# Fitting an antibody Fv to a DUF2190 family protein

Serines, threonines and charged side chains make an awkward binding site. They offer little oily surface to bury, and polar groups that lose their water need new hydrogen bond partners. That was the problem posed by a patch of loops and strands on a DUF2190 family protein from Eubacteriales.

Target sequence: MNVNFNGYDENVLTFEASTNLKAAGVPVKMTDDGKVTACTSGDVFCGICLSLGDGYATVQLKGYVTMPAKSKITVGYKKLAAGEGSAVASSTTGREYLVLNSTADSVGFIL

Starting Fv: VH: QVQLVESGPGRVKPSQTLSLTCTVSGDSVSSSRNYWNWIRQPAGKELEWIGRINYDGDTDYNPSLKSRVTISVDRSKNEFSLTLNSVTAADTAVYFCGRLDNEKHTIYWGQGTLVTVSS VL: AIQMTQSPSTLSASVGDRVTITCRASQDVSPFLAWYQQKPGKAPKLLIYDADTLESGVPTRFSGSGSGTEFTLTISSLQPDDFASYYCQQLYDAYTFGRGTKVEIK

The predicted pose of the binder on its target:
């Protein structure tokens, strides 16, 4: 049985999307007032893009999220940053998040 | 092969501003893989991380130095720079620039340059 | 800031000896721990990154281990070229260093 934390205390805002933001399900960062762009590897993200359309993105800023990862990250407070593609990675350049679970291919954490 | 070379004056008077430049070859300062660092080592003392700057201009500084430190990048010259204000004799050290590889999570060092703060 | 306690500060050893140097961090920094070798007048040279990964071109007599707050550099059979100072560095936050271990000829 899997533990599911989805829906815990989510906060979502709508931002203008830069043209570099091509799809939902990726970490994003602020690039201008009220505007987000896709992260590159090592970037601190402000949230995860949930939906994208008509030049706008809905971004989850708080709450539980599961993201692709390249390796297992041990539970506890860990430094996370954007990885390659849609992934999140353990990184010296990231911010500290509470990791609740991880596999070789995913990480679940509180934004 | 990435190479880092520090340059600047070898001596700075107290209360003046220390300015150093690191010239990067073999990679671009605009590369998203790398963070560009300054580290120093006073004679016979501990290594001290000063700060870093990424390709996008985001900086992070050692809290003990943050009020006096500025790190900047010059993309046209493929360089990054350190400015340390209001220096004292305690700022006498060998200064290194360094490349942090955000996939390996370690620093690759330049050759170092001695800066002496004296009257 | 994260404090790095490195021990011993000085170590006397003979060629062929097994040498062990430890670093303890004031909080969990795993896996972001690097080991460097520094000779007088030179920049530090990377030996180990991510706690236990040997840098390319570094002799296999060097190894790193540990996780969480406690980390070890081991030289399995000390060679004449290995008499130097050794430093650990955490790369979790503000990237602090250990105070160093000088490995000297006995």
């Amino acid at each position: 049985m899997n533990v599911n934390f989805n829906g815990y205390d989510e906060n979502v805002l709508t931002f203008e999307a830069s043209t570099n933001l091509k799809a939902a399900g990726v970490p994003v960062k602020m690039t201008d007032d009220g505007k987000v762009t896709a992260c590159t590897s090592g970037d601190v993200f402000c949230g995860i893009c949930l939906s994208l359309g008509d030049g706008y993105a809905t971004v989850q800023l708080k709450g539980y999220v599961t993201m692709p990862a390249k390796s297992k990250i041990t539970v506890g407070y860990k430094k996370l940053a954007a990885g390659e593609g849609s992934a999140v990675a353990s990184s010296t350049t990231g911010r500290e998040y509470l990791v609740l679970n991880s596999t070789a291919d995913s990480v679940g954490f509180i934004l | 092969q990435v190479q880092l070379v520090e340059s600047g004056p070898g001596r700075v008077k107290p209360s003046q501003t220390l300015s150093l430049t690191c010239t990067v070859s073999g990679d671009s300062v605009s590369s998203s893989r790398n963070y560009w660092n300054w580290i120093r080592q006073p004679a016979g003392k501990e290594l001290e991380w000063i700060g870093r700057i990424n390709y996008d201009g985001d900086t992070d500084y050692n809290p003990s130095l943050k009020s006096r430190v500025t790190i900047s990048v010059d993309r046209s010259k493929n360089e990054f720079s350190l400015t340390l204000n209001s220096v004292t004799a305690a700022d006498t050290a060998v200064y290194f620039c360094g490349r942090l590889d955000n996939e390996k999570h370690t620093i690759y060092w330049g050759q170092g340059t001695l800066v002496t703060v004296s009257s | 800031a994260i404090q790095m306690t490195q021990s011993p500060s000085t170590l006397s050893a003979s060629v062929g000896d097994r040498v062990t140097i430890t670093c303890r961090a004031s909080q969990d920094v795993s896996p972001f721990l690097a080991w460097y070798q520094q000779k007088p007048g030179k920049a530090p040279k990377l030996l180990i990154y991510d706690a236990d990964t040997l840098e390319s071109g570094v002799p296999t007599r060097f190894s790193g281990s540990g996780s969480g707050t406690e980390f070890t550099l081991t030289i399995s059979s000390l060679q004449p070229d290995d008499f130097a100072s050794y430093y650990c560095q955490q790369l979790y936050d503000a990237y602090t260093f250990g105070r160093g271990t000088k490995v000297e000829i006995k």

Both the structures and the binding changes came from computer predictions, not measurements. Numbering is sequential along each chain. Binder residues carry VH or VL, and unprefixed residues belong to the target. The baseline was the best design so far, and only improvements were carried forward.

Design 1. Y to F at VH 55, D to I at VH 56 and L to I at VL 91 gave far weaker predicted binding than the start. VH Y55 had hydrogen bonded to K29, T40 and D43, while VH D56 formed a salt bridge with K29. Neither replacement could make those bonds, which may explain why no reliable complex emerged.

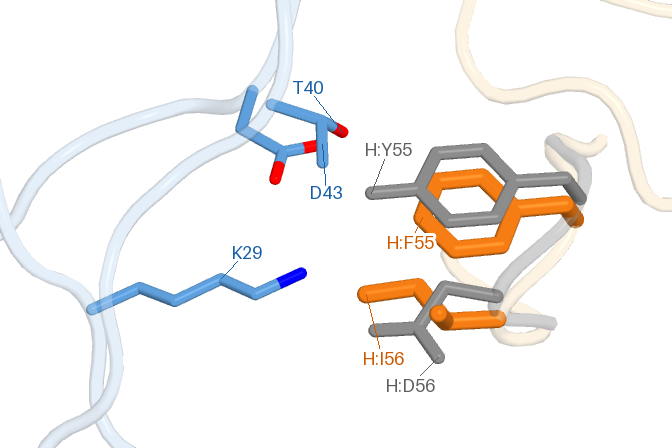
Y to F at VH 55 and D to I at VH 56, overlaid on the earlier pose near K29, T40 and D43, with old side chains gray, new ones orange and target residues blue. Each close-up shows one of several predicted models, with close polar atoms joined by dashes; the discussion ignores those that don't recur across predictions.

Design 2. Here D to E at VH 56, H to N at VH 105 and S to D at VL 30 enhanced predicted binding. VH H105 had only rested against T92, whereas the asparagine hydrogen bonded to the backbone of S90 and T92, a natural job for an amide. VH E56 kept the K29 salt bridge, and VL D30 grazed K78. All three entered the baseline, their separate contributions unknown.

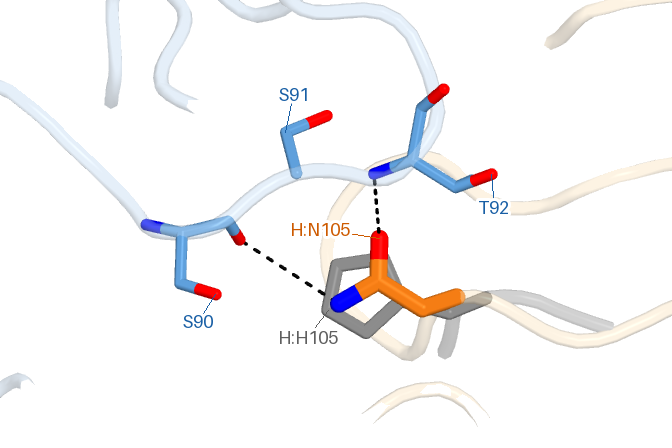
H to N at VH 105, beside S90, S91 and T92.

Design 3. For L to A at VH 100, E to D at VH 103 and Y to K at VL 95, the computed verdict was strongly detrimental. No dependable pose was found. VH L100 had packed against T92 and VL Y95 had hydrogen bonded to it, so that threonine may have lost support from both chains.

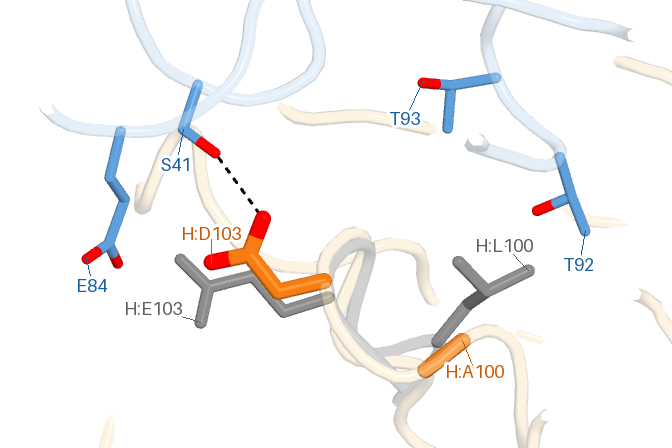
E to D at VH 103 and L to A at VH 100, with S41, E84, T92 and T93.

Design 4. Consider N to G at VH 102, D to G at VL 93 and A to H at VL 94, which worsened modelled binding. VH N102 had hydrogen bonded to S41, but glycine merely brushed G42 and S91. The VL positions made little or no contact before or after, though an indirect effect remained possible.

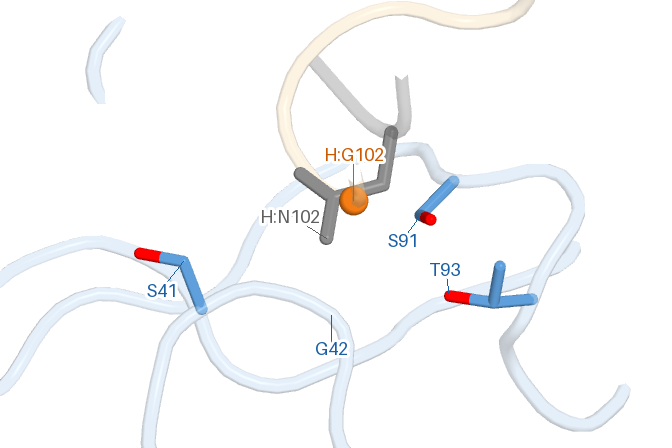
N to G at VH 102, among S41, G42, S91 and T93.

Design 5. The mutant with E to H at VH 103, N to R at VH 105 and Y to S at VL 95 was predicted to be sharply affinity-reducing. It could not be placed with confidence. Replacing the amide and hydroxyl that had bonded to the target's S90 to T92 stretch was a plausible cause.

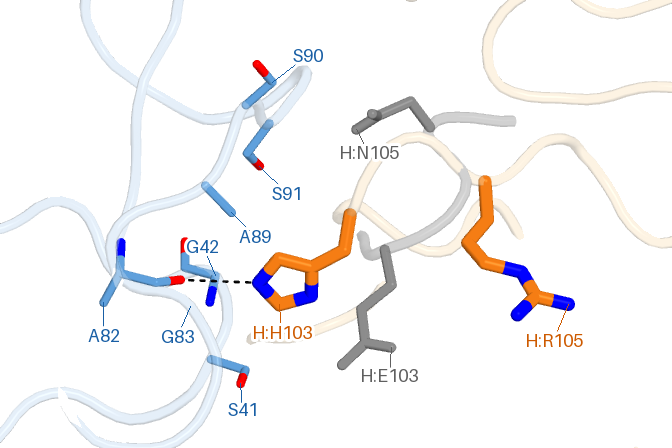
N to R at VH 105 and E to H at VH 103, near S41, A82, S90 and S91.

Design 6. The variant with F to Y at VL 32 was predicted to bind better. The ring still lay against S91 and T92, and the residue now hydrogen bonded to S90 and the K79 backbone. The added hydroxyl apparently satisfied polar groups that phenylalanine could only cover. Elsewhere, VH R33 gained a salt bridge with E84. This single mutation joined the baseline.

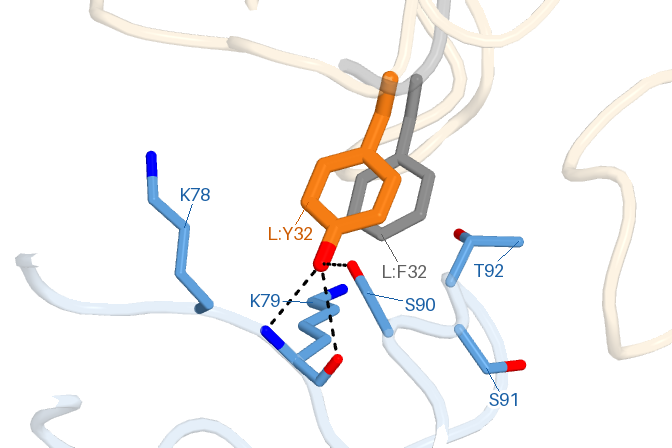
F to Y at VL 32, beside K79, S90, S91 and T92.

Design 7. With Y to L at VH 35 and Y to S at VL 95, predicted binding was weaker than the baseline's. VH L35 still touched T93, but VL S95 lost the tyrosine's hydrogen bond and packing with T92. Serine's hydroxyl probably sat on too short a side chain to reach.

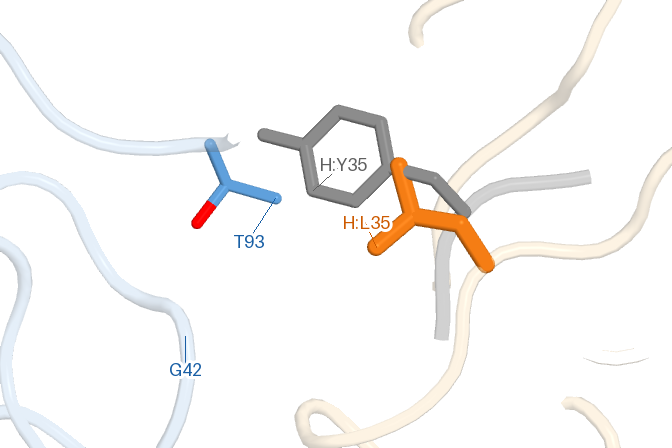
Y to L at VH 35, with G42 and T93.

Design 8. Y to F at VH 35 and D to P at VL 30 diminished computed binding. VH F35 kept its contact with T93 and added G42. VL D30 had used its backbone to hydrogen bond with K78, and that bond disappeared with proline, which lacks a backbone NH and may have reshaped the loop.

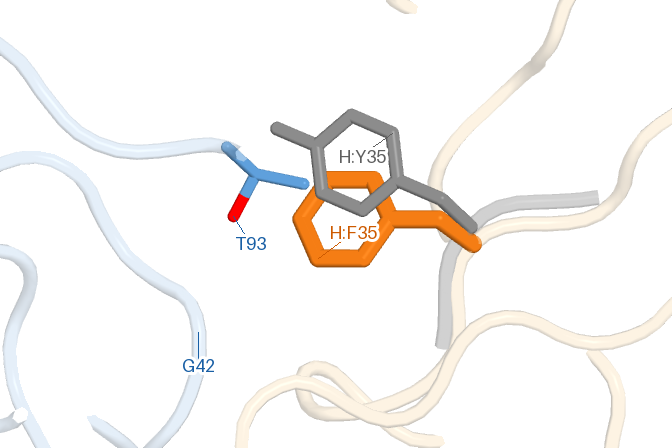
Y to F at VH 35, with G42 and T93.

Design 9. The prediction for S to G at VH 32, Y to L at VH 55 and Y to R at VL 95 was severely detrimental. The three lost hydroxyl-bearing residues had bonded to K29, T40, S41, D43 and T92. Disturbing both sides of the site at once may explain the lack of a credible pose.

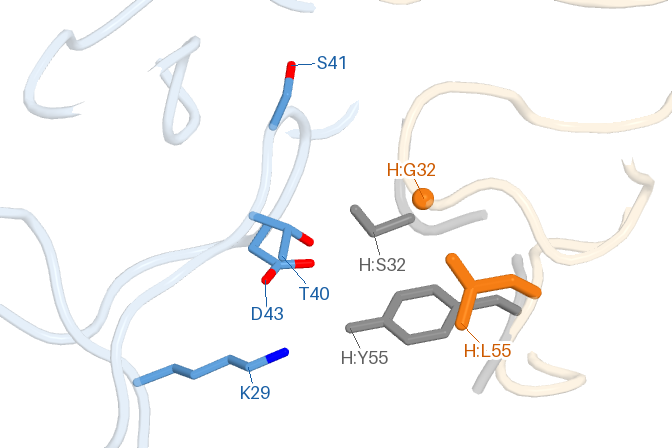
S to G at VH 32 and Y to L at VH 55, near K29, T40, S41 and D43.

Design 10. Take L to D at VL 91, which alone greatly worsened predicted binding and left the pose uncertain. VL L91 had bonded to T92 through its backbone, as aspartate also could, so that contact did not explain the result. Burying a charge in place of leucine was one possible cost.

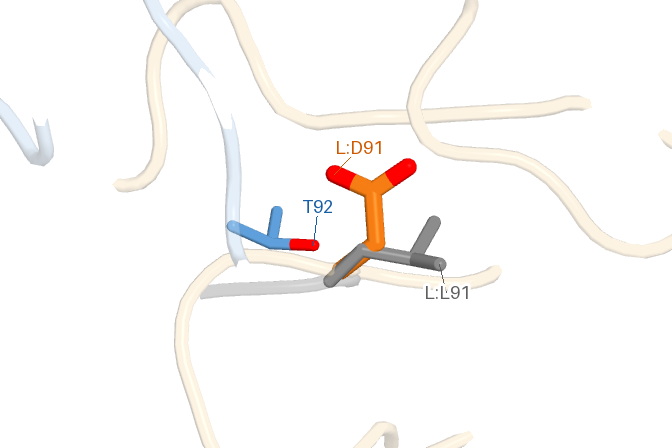
L to D at VL 91, beside T92.

Design 11. N to L at VH 102 with N to K at VH 105 was classed as a large loss of predicted affinity. The Fv adopted a different pose. VH K105 engaged T40, S41 and D43 instead of the S90 and T92 backbone, while VH L102 traded a hydrogen bond network for packing against S41. The new salt bridge to D43 apparently could not compensate.

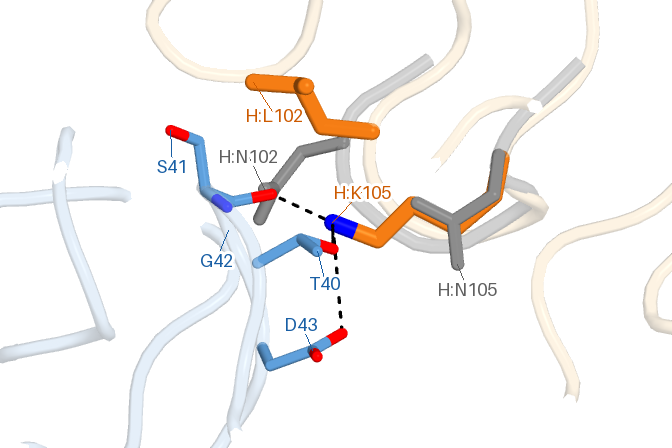
N to L at VH 102 and N to K at VH 105, near T40, S41 and D43, with the earlier binder overlaid on the new pose.

Design 12. The variant with Y to S at VH 55, Y to F at VL 32 and D to G at VL 93 was expected to bind far worse. VH S55 lost the bonds to K29 and D43. VL F32 kept its packing but gave up the bonds to K79 and S90, reversing design 6.

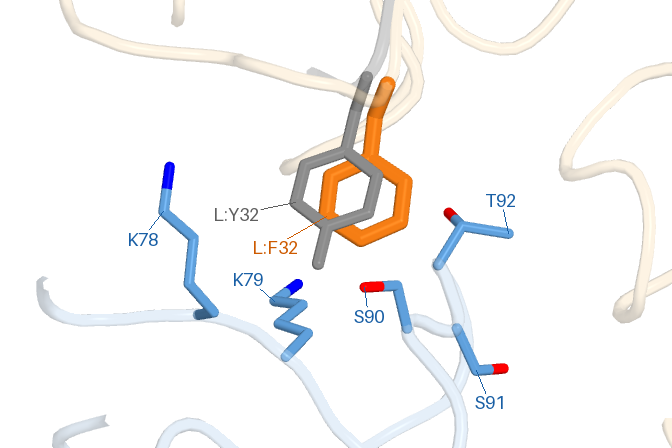
Y to F at VL 32, beside K79, S90, S91 and T92.

Design 13. E to S at VH 103 and L to S at VL 91 left modelled binding much weaker than the baseline's, with no trustworthy pose. VH E103 had bonded to S41 and the E84 backbone. Given design 10, however, another polar replacement for VL L91 was at least as suspect.

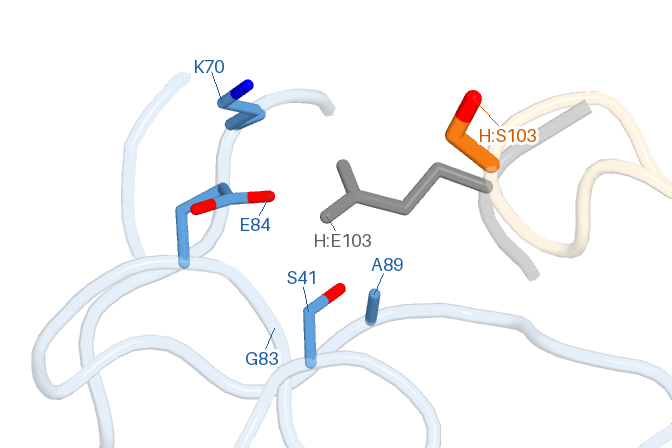
E to S at VH 103, near S41, E84 and A89.

Design 14. Here S to D at VH 32, N to T at VH 105 and L to T at VL 91 greatly diminished predicted binding. The complex had no reliable arrangement. Aspartate may have been repelled by D43, and the threonines may have filled the roles of the amide and the leucine poorly.

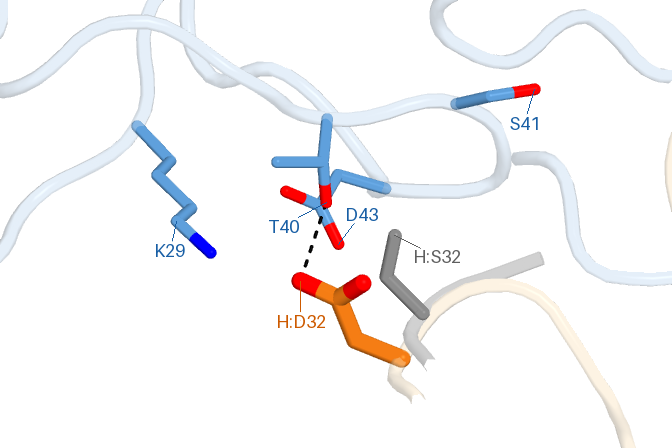
S to D at VH 32, near K29, T40, S41 and D43.

Design 15. For S to G at VH 32 and Y to T at VL 32, the computed verdict was heavily detrimental. Glycine gave up hydrogen bonds to T40 and S41. Threonine touched only T92, presumably lacking the ring's reach toward K79 and S90.

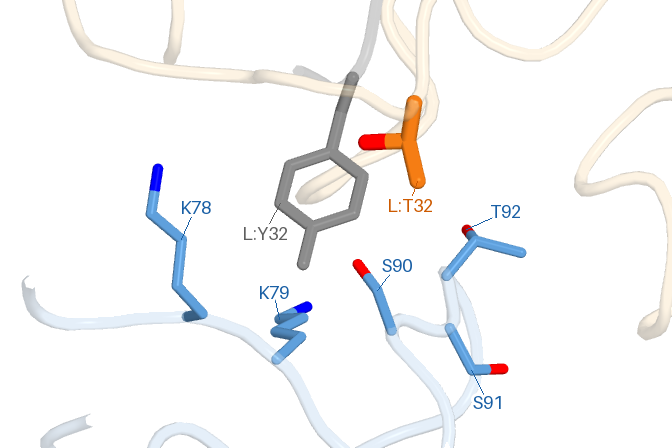
Y to T at VL 32, beside K79, S90, S91 and T92.

Design 16. Consider N to G at VH 102 and E to L at VH 103, which improved predicted binding and were kept. VH G102 retained only a backbone hydrogen bond to S91, and VH L103 settled against S41. Removing the negative charge near E84 may have outweighed the lost bonds, and VL D28 regained a salt bridge with K78. The same glycine had appeared in the weaker design 4, but neither mutation was tested alone.

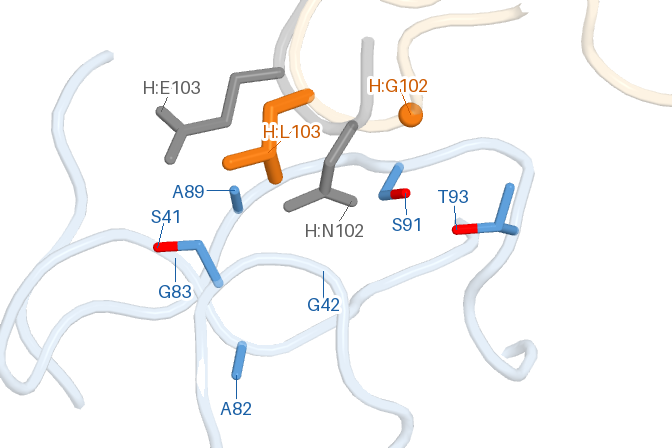
N to G at VH 102 and E to L at VH 103, among S41, G42, A82 and S91.

Design 16 was the best overall, with a confidently modelled interface and far better predicted binding than the start. It carried VH E56, VH G102, VH L103, VH N105, VL D30 and VL Y32.

Final Fv: VH: QVQLVESGPGRVKPSQTLSLTCTVSGDSVSSSRNYWNWIRQPAGKELEWIGRINYEGDTDYNPSLKSRVTISVDRSKNEFSLTLNSVTAADTAVYFCGRLDGLKNTIYWGQGTLVTVSS VL: AIQMTQSPSTLSASVGDRVTITCRASQDVDPYLAWYQQKPGKAPKLLIYDADTLESGVPTRFSGSGSGTEFTLTISSLQPDDFASYYCQQLYDAYTFGRGTKVEIK

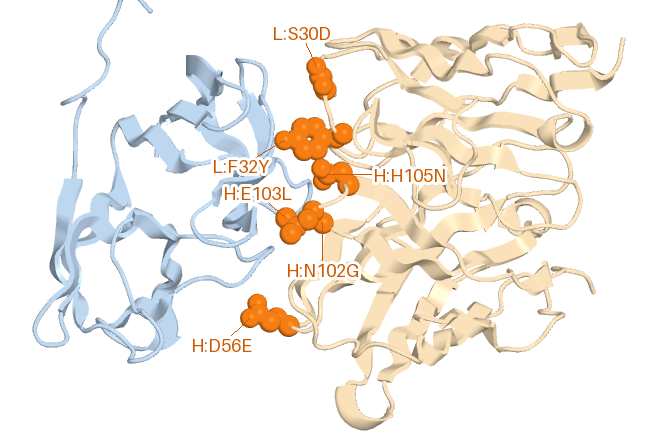
The final complex, with the target pale blue, the binder pale orange and side chains that differ from the start as orange spheres.

The predictions favored a binder that surrounded the target's S90 to T93 stretch with both packing and hydrogen bonds. The clearest gain was tyrosine at VL 32, whose ring covered this stretch while it bonded to the K79 backbone. The best design also used an amide at VH 105 for the exposed backbone, tyrosines at VL 95 and VH 35, and leucines at VL 91 and VH 100. Nearby, VL Y92 and the acidic VL D28 and VL D93 engaged K78 and K79. Around S41, the preference was for a small hydroxyl at VH 32 and a glycine and leucine pair at VH 102 and 103.

The predictions argued against aspartate at VL 91 and, less directly, against small polar residues there or proline at VL 30. Every design replacing VH Y55, VH N105 or VL Y95 also fared worse, though always alongside other mutations, and VH Y55 made no steady contact in the final model. Well-placed hydrogen bonds appeared to matter more than sheer number.